Client: The target is the SseB protein N-terminal domain-containing protein from Chloroflexales.

Target sequence: MQWLDSPQAIQLPSAEVTTLMRQALTTFVLRRSAMIAALPPLSLIATPTRSSSDLTYVLFENIDGNTQRQYIITIQEESPSSWRMIVNAAPPVVGKMLLSVGKVQSFVAHFNHTGEARFEGIPVDMIFNPDEPDLEFAVLRP

Starting minibinder: SKAFVETLYEVMMKGFRKKLRKLKKRLEESESERDRREIKEEIEEVKEAMKKLDKQYREFVRENA

Predicted starting complex, target first:
Amino acid sequence: MQWLDSPQAIQLPSAEVTTLMRQALTTFVLRRSAMIAALPPLSLIATPTRSSSDLTYVLFENIDGNTQRQYIITIQEESPSSWRMIVNAAPPVVGKMLLSVGKVQSFVAHFNHTGEARFEGIPVDMIFNPDEPDLEFAVLRP
Amino acid sequence: SKAFVETLYEVMMKGFRKKLRKLKKRLEESESERDRREIKEEIEEVKEAMKKLDKQYREFVRENA
Repeated sequence: MQWLDSPQAIQLPSAEVTTLMRQALTTFVLRRSAMIAALPPLSLIATPTRSSSDLTYVLFENIDGNTQRQYIITIQEESPSSWRMIVNAAPPVVGKMLLSVGKVQSFVAHFNHTGEARFEGIPVDMIFNPDEPDLEFAVLRP
Repeated sequence: SKAFVETLYEVMMKGFRKKLRKLKKRLEESESERDRREIKEEIEEVKEAMKKLDKQYREFVRENA
């Protein structure tokens, strides 16, 4: 429910999300099993140091086997039930990032001039529930 | 934070239990030996993930008692 009220949320039919993914500059999938496997020990997550609670994923945009751009995805606790996702593109990209869950819930964040895009207020269930569909990302033109 | 760890545990265990129920139902409905073997393997993977999470949570509770 919280997702539907977000200013970043967009209501699109799943077929339209599929079309956007096909037209994307690049796409990524974060599998639930990989996200859960990458969790630090729970005792470290409970510690009030910022670096111990961050989850970081590095994704590469490759053309003909050569890395063209790196995307660093950082997932951070805002509160016990709410998370933030920060995406940094190096070199910076002009455009926006689409985040999709099962092609039925979608969110958009724009890259700023330093190559950063931010998703705020993401429910913990959307990120960490192993029964939910995998997280799909698409880098879209402006 | 401790509240975050408790929330994570609850969310993940609820999701694993639901996933396990779905897999057991698919196993009951499956007629192919190949499909049944694959479903059983997935059930064991889920059970193992739940055991690891539960162990980590018990250690967390003990360390914060």

Consultant: None of these binders has been made or assayed, so every structure and outcome is a prediction.

Client: Is F16Y, in the binder's first helix, likely to be harmful to binding?

Consultant: No, it is predicted to be beneficial. Phenylalanine lies against target I36 and P130, while tyrosine keeps only P130, and binder Y57 loses touch with target L42. A ring with a polar tip may suit this loop, though the contacts don't explain the gain. This candidate becomes the template, the best design so far, on which further mutations are made.

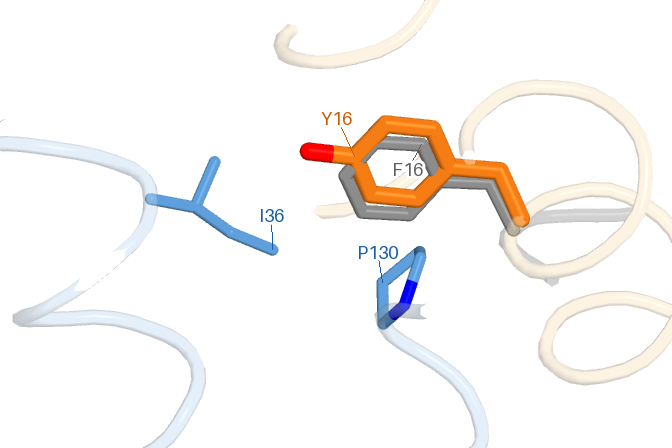
F16Y beside target I36 and P130, with the old side chain gray, the new one orange and target residues blue. Dashes in these pictures mark polar contacts in a single prediction; some don't hold up in repeat predictions, and the text doesn't count them.

Client: Is the G15L variant a stronger binder than the template?

Consultant: No, it is predicted to be far weaker. Binder G15, in the first helix, just grazes the target loop at N129, P130 and D131. With leucine, the binder has no reliable placement. Glycine's lack of a side chain probably lets the helix sit close to that loop, and it stays.

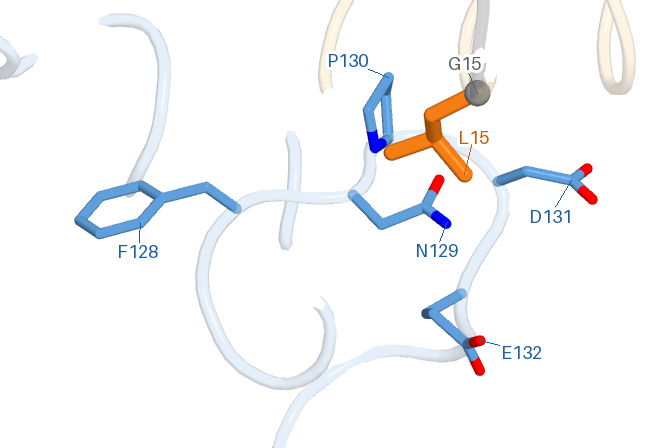
G15L laid onto the template's pose, with target F128, N129, P130, D131 and E132.

Client: Tell me whether the V5Y variant gains or loses affinity for the target.

Consultant: Neither; predicted affinity is about unchanged, so valine stays. Early in the first helix, it touches target L42, I45 and A46, and tyrosine trades I45 for S43. Binder V11 and L53 pick up target F128 and L42 respectively, but binder S1 loses hydrogen bonds to target I45 and E77. The gains and losses may cancel.

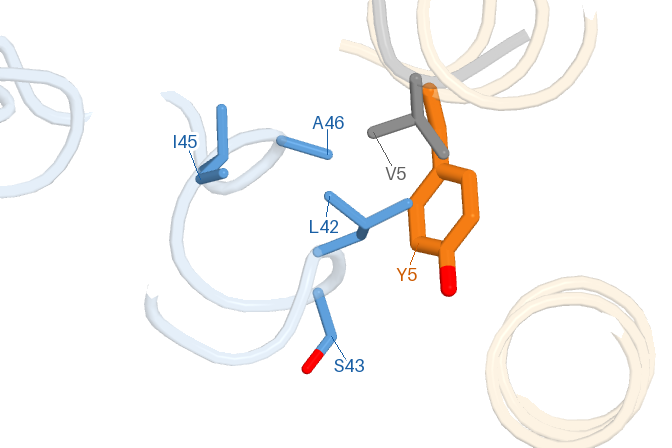
V5Y with target L42, S43, I45 and A46.

Client: Is M12F likely to harm binding?

Consultant: Yes, the predicted harm is large, and the template keeps methionine. From the first helix, M12 reaches a hydrophobic cluster of target I36, L39, F128 and P130. The phenylalanine candidate has no dependable bound structure. A flexible chain can presumably fit among those residues where a rigid ring cannot.

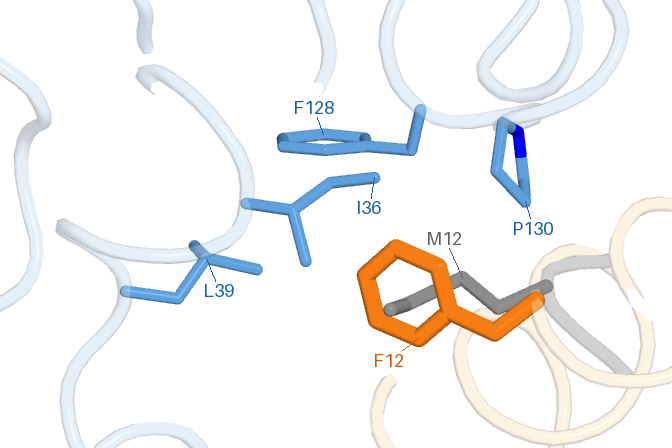
M12F with target I36, L39, F128 and P130.

Client: Does the L53F candidate bind more strongly than the template?

Consultant: No, it is computed to be equivalent and is not kept. Leucine, on the second helix, only brushes target L42. Phenylalanine rests against it, and so now does binder F60, while binder Q56 loses that contact. Extra bulk here seems only to rearrange the packing.

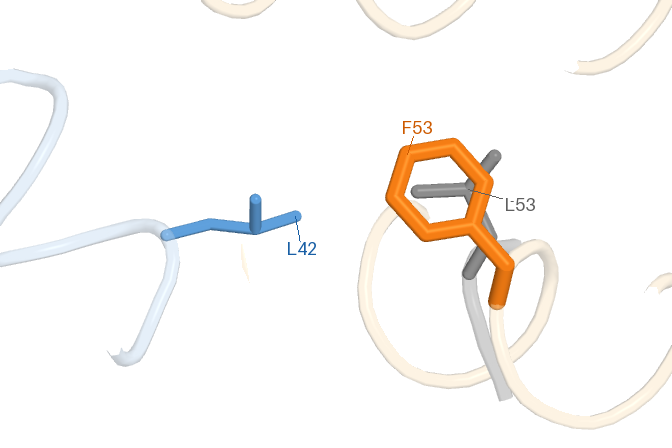
L53F with target L42.

Client: Does V11N gain or lose affinity?

Consultant: It loses affinity in the prediction, so valine stays. This first-helix valine contacts target D125 and N129, whereas asparagine holds only D125. Binder M12 also loses target P130, and new contacts, including a salt bridge from binder K18 to target D131, don't compensate. A polar amide may be costly to bury here.

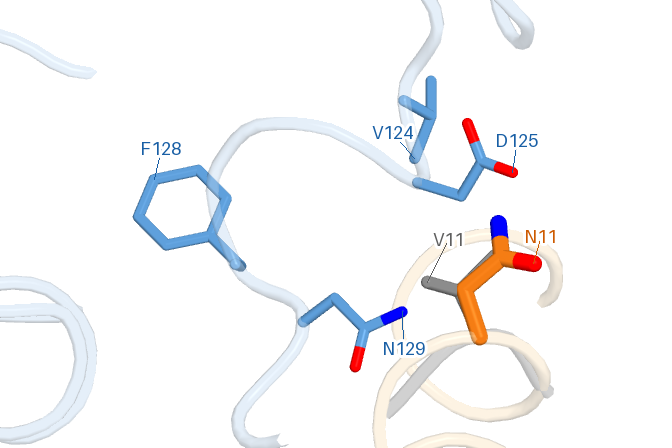
V11N with target V124, D125, F128 and N129.

Client: Is K2D likely to be harmful?

Consultant: No, it is expected to be neutral, and the template is unchanged. At the start of the first helix, both lysine and aspartate scarcely reach target A46, which is probably why reversing the charge matters so little.

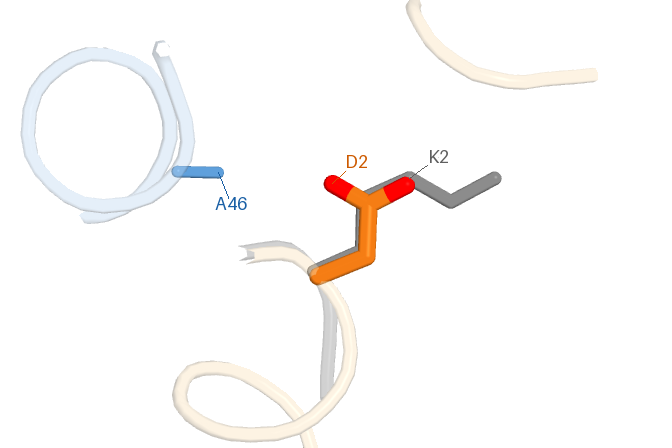
K2D with target A46.

Client: Is the F4M variant a stronger binder than the template?

Consultant: Yes, it is predicted to be stronger. Phenylalanine, in the first helix, sits against target I45, E77, P80 and W83, and methionine keeps all but P80. Its flexible chain may settle more easily there, although no new contact accounts for the gain. The template now carries F16Y and F4M.

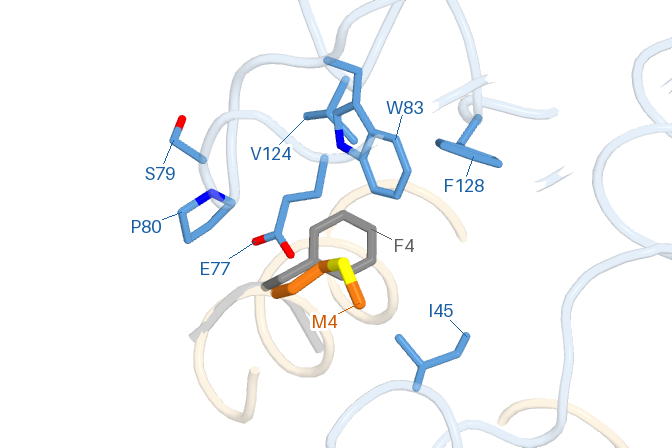
F4M with target I45, E77, S79, P80, W83, V124 and F128.

Client: Tell me whether K18V gains or loses affinity.

Consultant: Neither; modelled affinity is much the same, and lysine stays. Either side chain leans from the first helix onto target D131, and with valine, binder M4 also reaches target P80. The positive charge at position 18 appears dispensable despite the nearby acid.

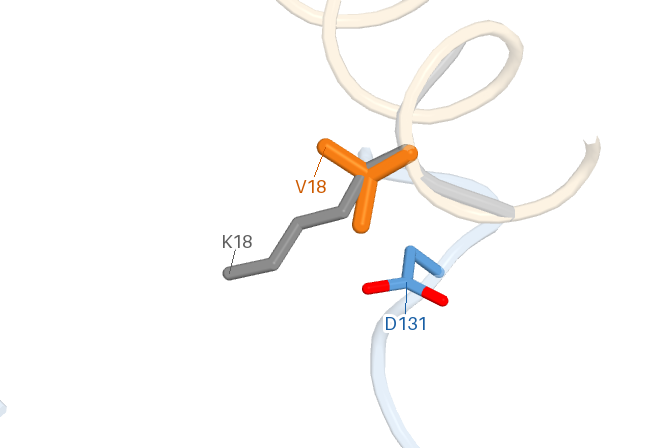
K18V with target D131.

Client: Is G15T likely to hurt binding?

Consultant: Yes, it is predicted to hurt badly, so glycine remains. Where glycine skims target N129, P130 and D131, threonine leaves the binder without a convincing docked position. It is smaller and more polar than leucine, so their shared result suggests a lack of room.

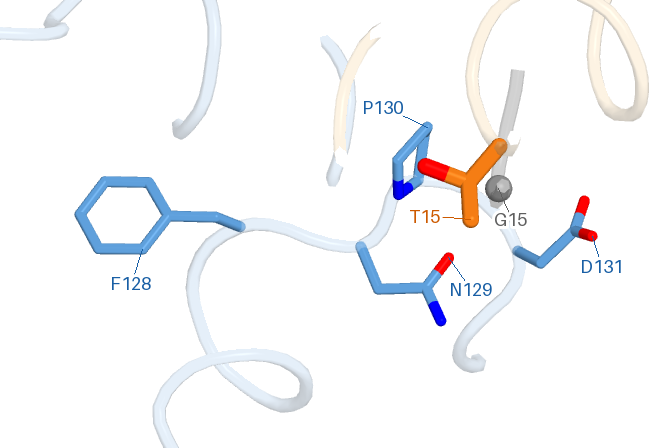
G15T with target F128, N129, P130 and D131.

Client: Is the K22R candidate stronger than the template?

Consultant: No, its predicted binding is equivalent, and the mutation is left out. Lysine, farther along the first helix, lies against target D131 and forms a salt bridge with it. Arginine keeps the bridge without the packing, so either positive side chain seems to serve.

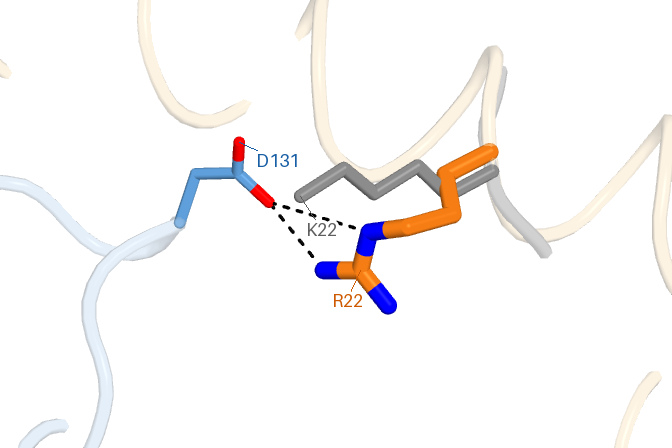
K22R with target D131.

Client: Does the L8I variant gain or lose affinity for the target?

Consultant: It gains a great deal of predicted affinity. Leucine, in the first helix, touches target W83 and F128, while isoleucine touches target I45 and F128. Binder V11, K19 and Q56 gain contacts with target F128, P130 and P41 respectively, though binder V5 loses target I45 and binder M12 loses target I36. The two side chains are the same size, so branching nearer the backbone may seat the whole binder better on this hydrophobic surface. L8I joins the template.

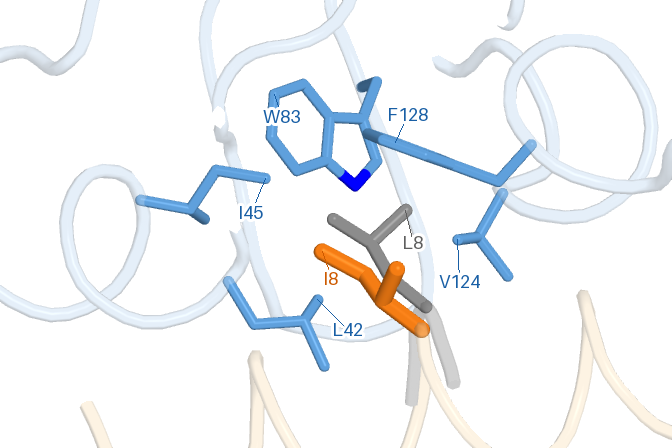
L8I with target L42, I45, W83, V124 and F128.

Client: Is I8F likely to be harmful to binding?

Consultant: Yes, it is predicted to be very harmful, and isoleucine stays. Phenylalanine keeps target I45 and F128 and adds W83, but binder K19 loses target P130 and binder Y57 loses target L42. The larger ring may prop the binder away from the surface even as it touches more locally.

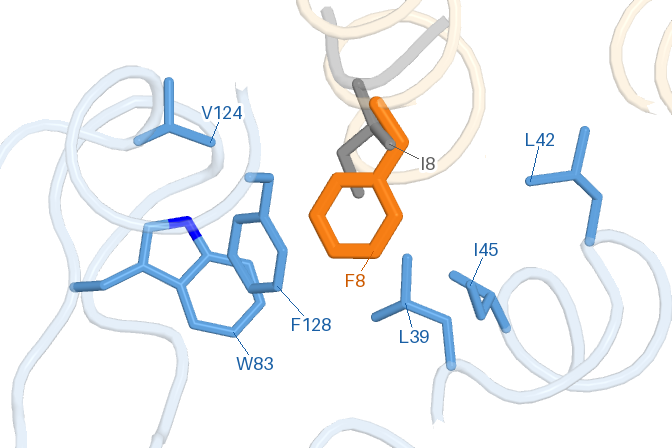
I8F with target L39, L42, I45, W83, V124 and F128.

Client: Is the K19D variant a stronger binder than the template?

Consultant: No, it is computed to be much weaker, so lysine is retained. It extends from the first helix along target P130 and D131, and with aspartate no trustworthy complex emerges. Repulsion from target D131 is a plausible cause, as is losing the long chain that lies on the loop.

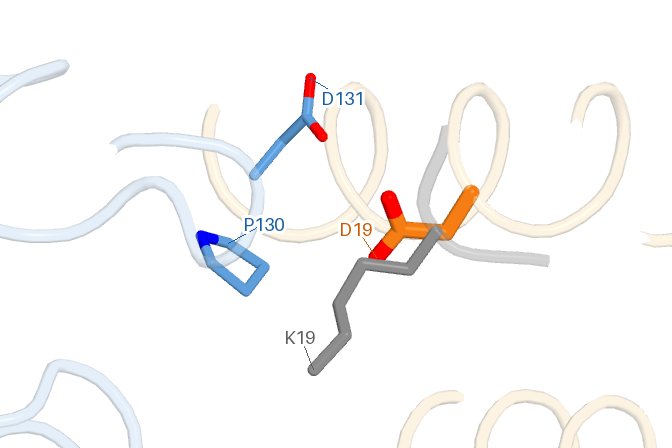
K19D with target P130 and D131.

Client: Tell me whether Q56V gains or loses affinity.

Consultant: It is predicted to lose affinity and is set aside. Glutamine, on the second helix, contacts target P41 and L42 and hydrogen-bonds to the L42 backbone. Valine's side chain cannot make that bond and keeps only the packing against L42, which binder Y57 no longer touches. Any of these losses might contribute, but this candidate doesn't separate them.

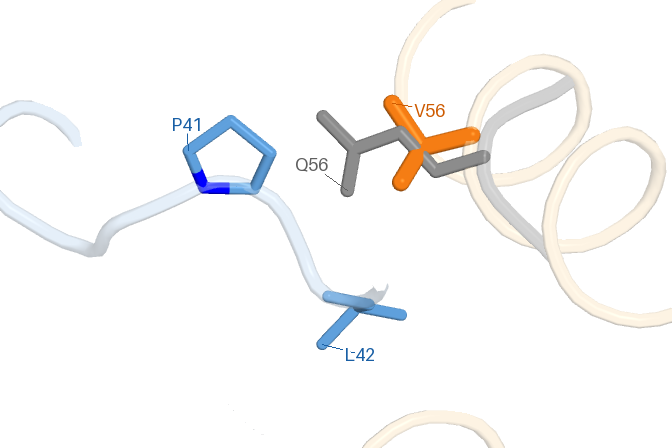
Q56V with target P41 and L42.

Client: Is Y57F likely to harm binding?

Consultant: No, it is modelled as neutral, and tyrosine stays. Both rings reach target L42 from the second helix, so the hydroxyl seems to add little.

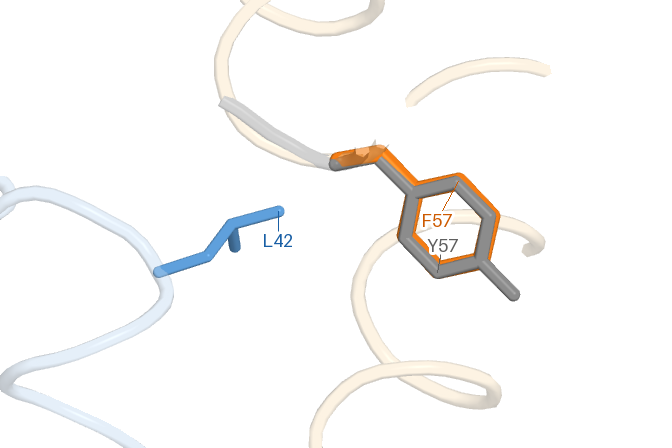
Y57F with target L42.

Client: Does the Q56P candidate bind more strongly than the template?

Consultant: No, it is predicted to be equivalent, so glutamine stays. Proline gives up target P41 and L42, hydrogen bond included, and only grazes S43, while binder V5 regains target I45. Losing that bond therefore can't by itself explain the valine result. Binder Y57 keeps its contact this time, which may matter, but it is unclear why a residue that usually disrupts helices is tolerated.

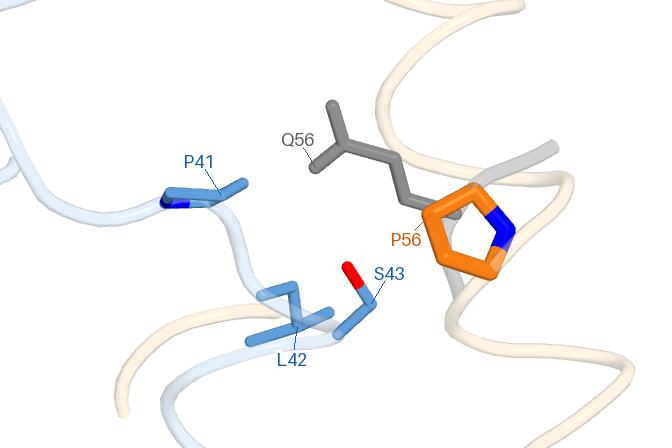
Q56P with target P41, L42 and S43.

Client: Does M4F gain or lose affinity?

Consultant: Neither; expected affinity is about unchanged, and methionine stays. Phenylalanine keeps target E77 and W83 but exchanges I45 for S79 and P80, while binder V5 picks up target I45. Methionine's earlier advantage comes with leucine at binder position 8, so the preference at position 4 appears to depend on this neighbour one helical turn away.

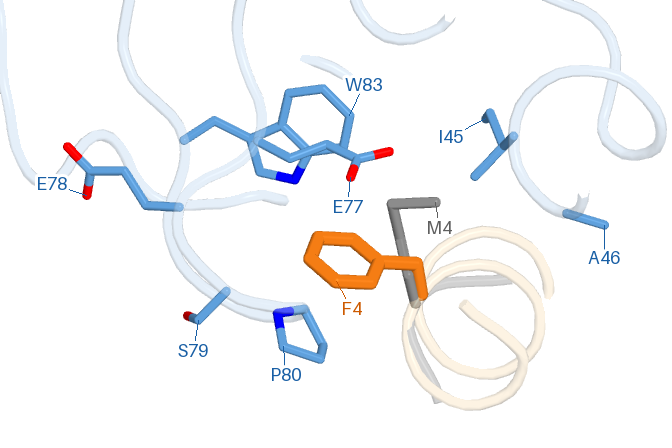
M4F with target I45, A46, E77, E78, S79, P80 and W83.

Client: Is G15I likely to be harmful?

Consultant: Yes, the predicted loss is severe, and glycine stays. Its glancing approach to target N129, P130 and D131 gives way to a binder that cannot be placed with confidence. Isoleucine thus behaves like leucine and threonine, again pointing to crowding against the loop.

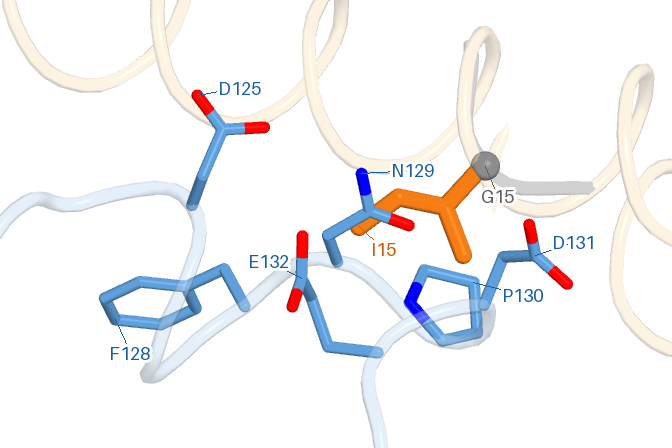
G15I laid onto the template's pose, with target D125, F128, N129, P130, D131 and E132.

Client: Which design comes out best overall?

Consultant: The template carrying F4M, L8I and F16Y. It is predicted to bind far better than the starting design, and its interface is modelled with confidence.

Final sequence: SKAMVETIYEVMMKGYRKKLRKLKKRLEESESERDRREIKEEIEEVKEAMKKLDKQYREFVRENA

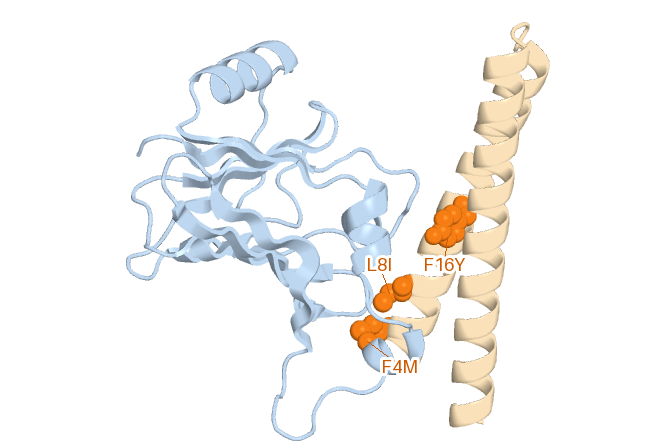
The whole final complex, with the target pale blue, the binder pale orange and side chains that differ from the start as orange spheres.

Client: What does this target want from a binder?

Consultant: The predictions favor a first helix whose hydrophobic side chains match the shape of the surface around target I45, W83 and F128. On the binder, that means isoleucine over leucine or phenylalanine at position 8, methionine over phenylalanine at 12, and valine over asparagine at 11. Methionine suits position 4, though phenylalanine does as well once I8 is present.

Along the target loop from N129 to D131, they favor binder glycine at 15, tyrosine at 16 and lysine at 19, with lysine or arginine at 22 bridging to target D131. The second helix covers target L42 through binder positions 53, 56 and 57 and is more forgiving, although valine at 56 lowers predicted affinity. Binder positions 2, 5 and 18 also tolerate the mutations tried.

Above all, the predictions favor keeping side chains off binder position 15, bulky rings out of 8 and 12, and aspartate away from 19.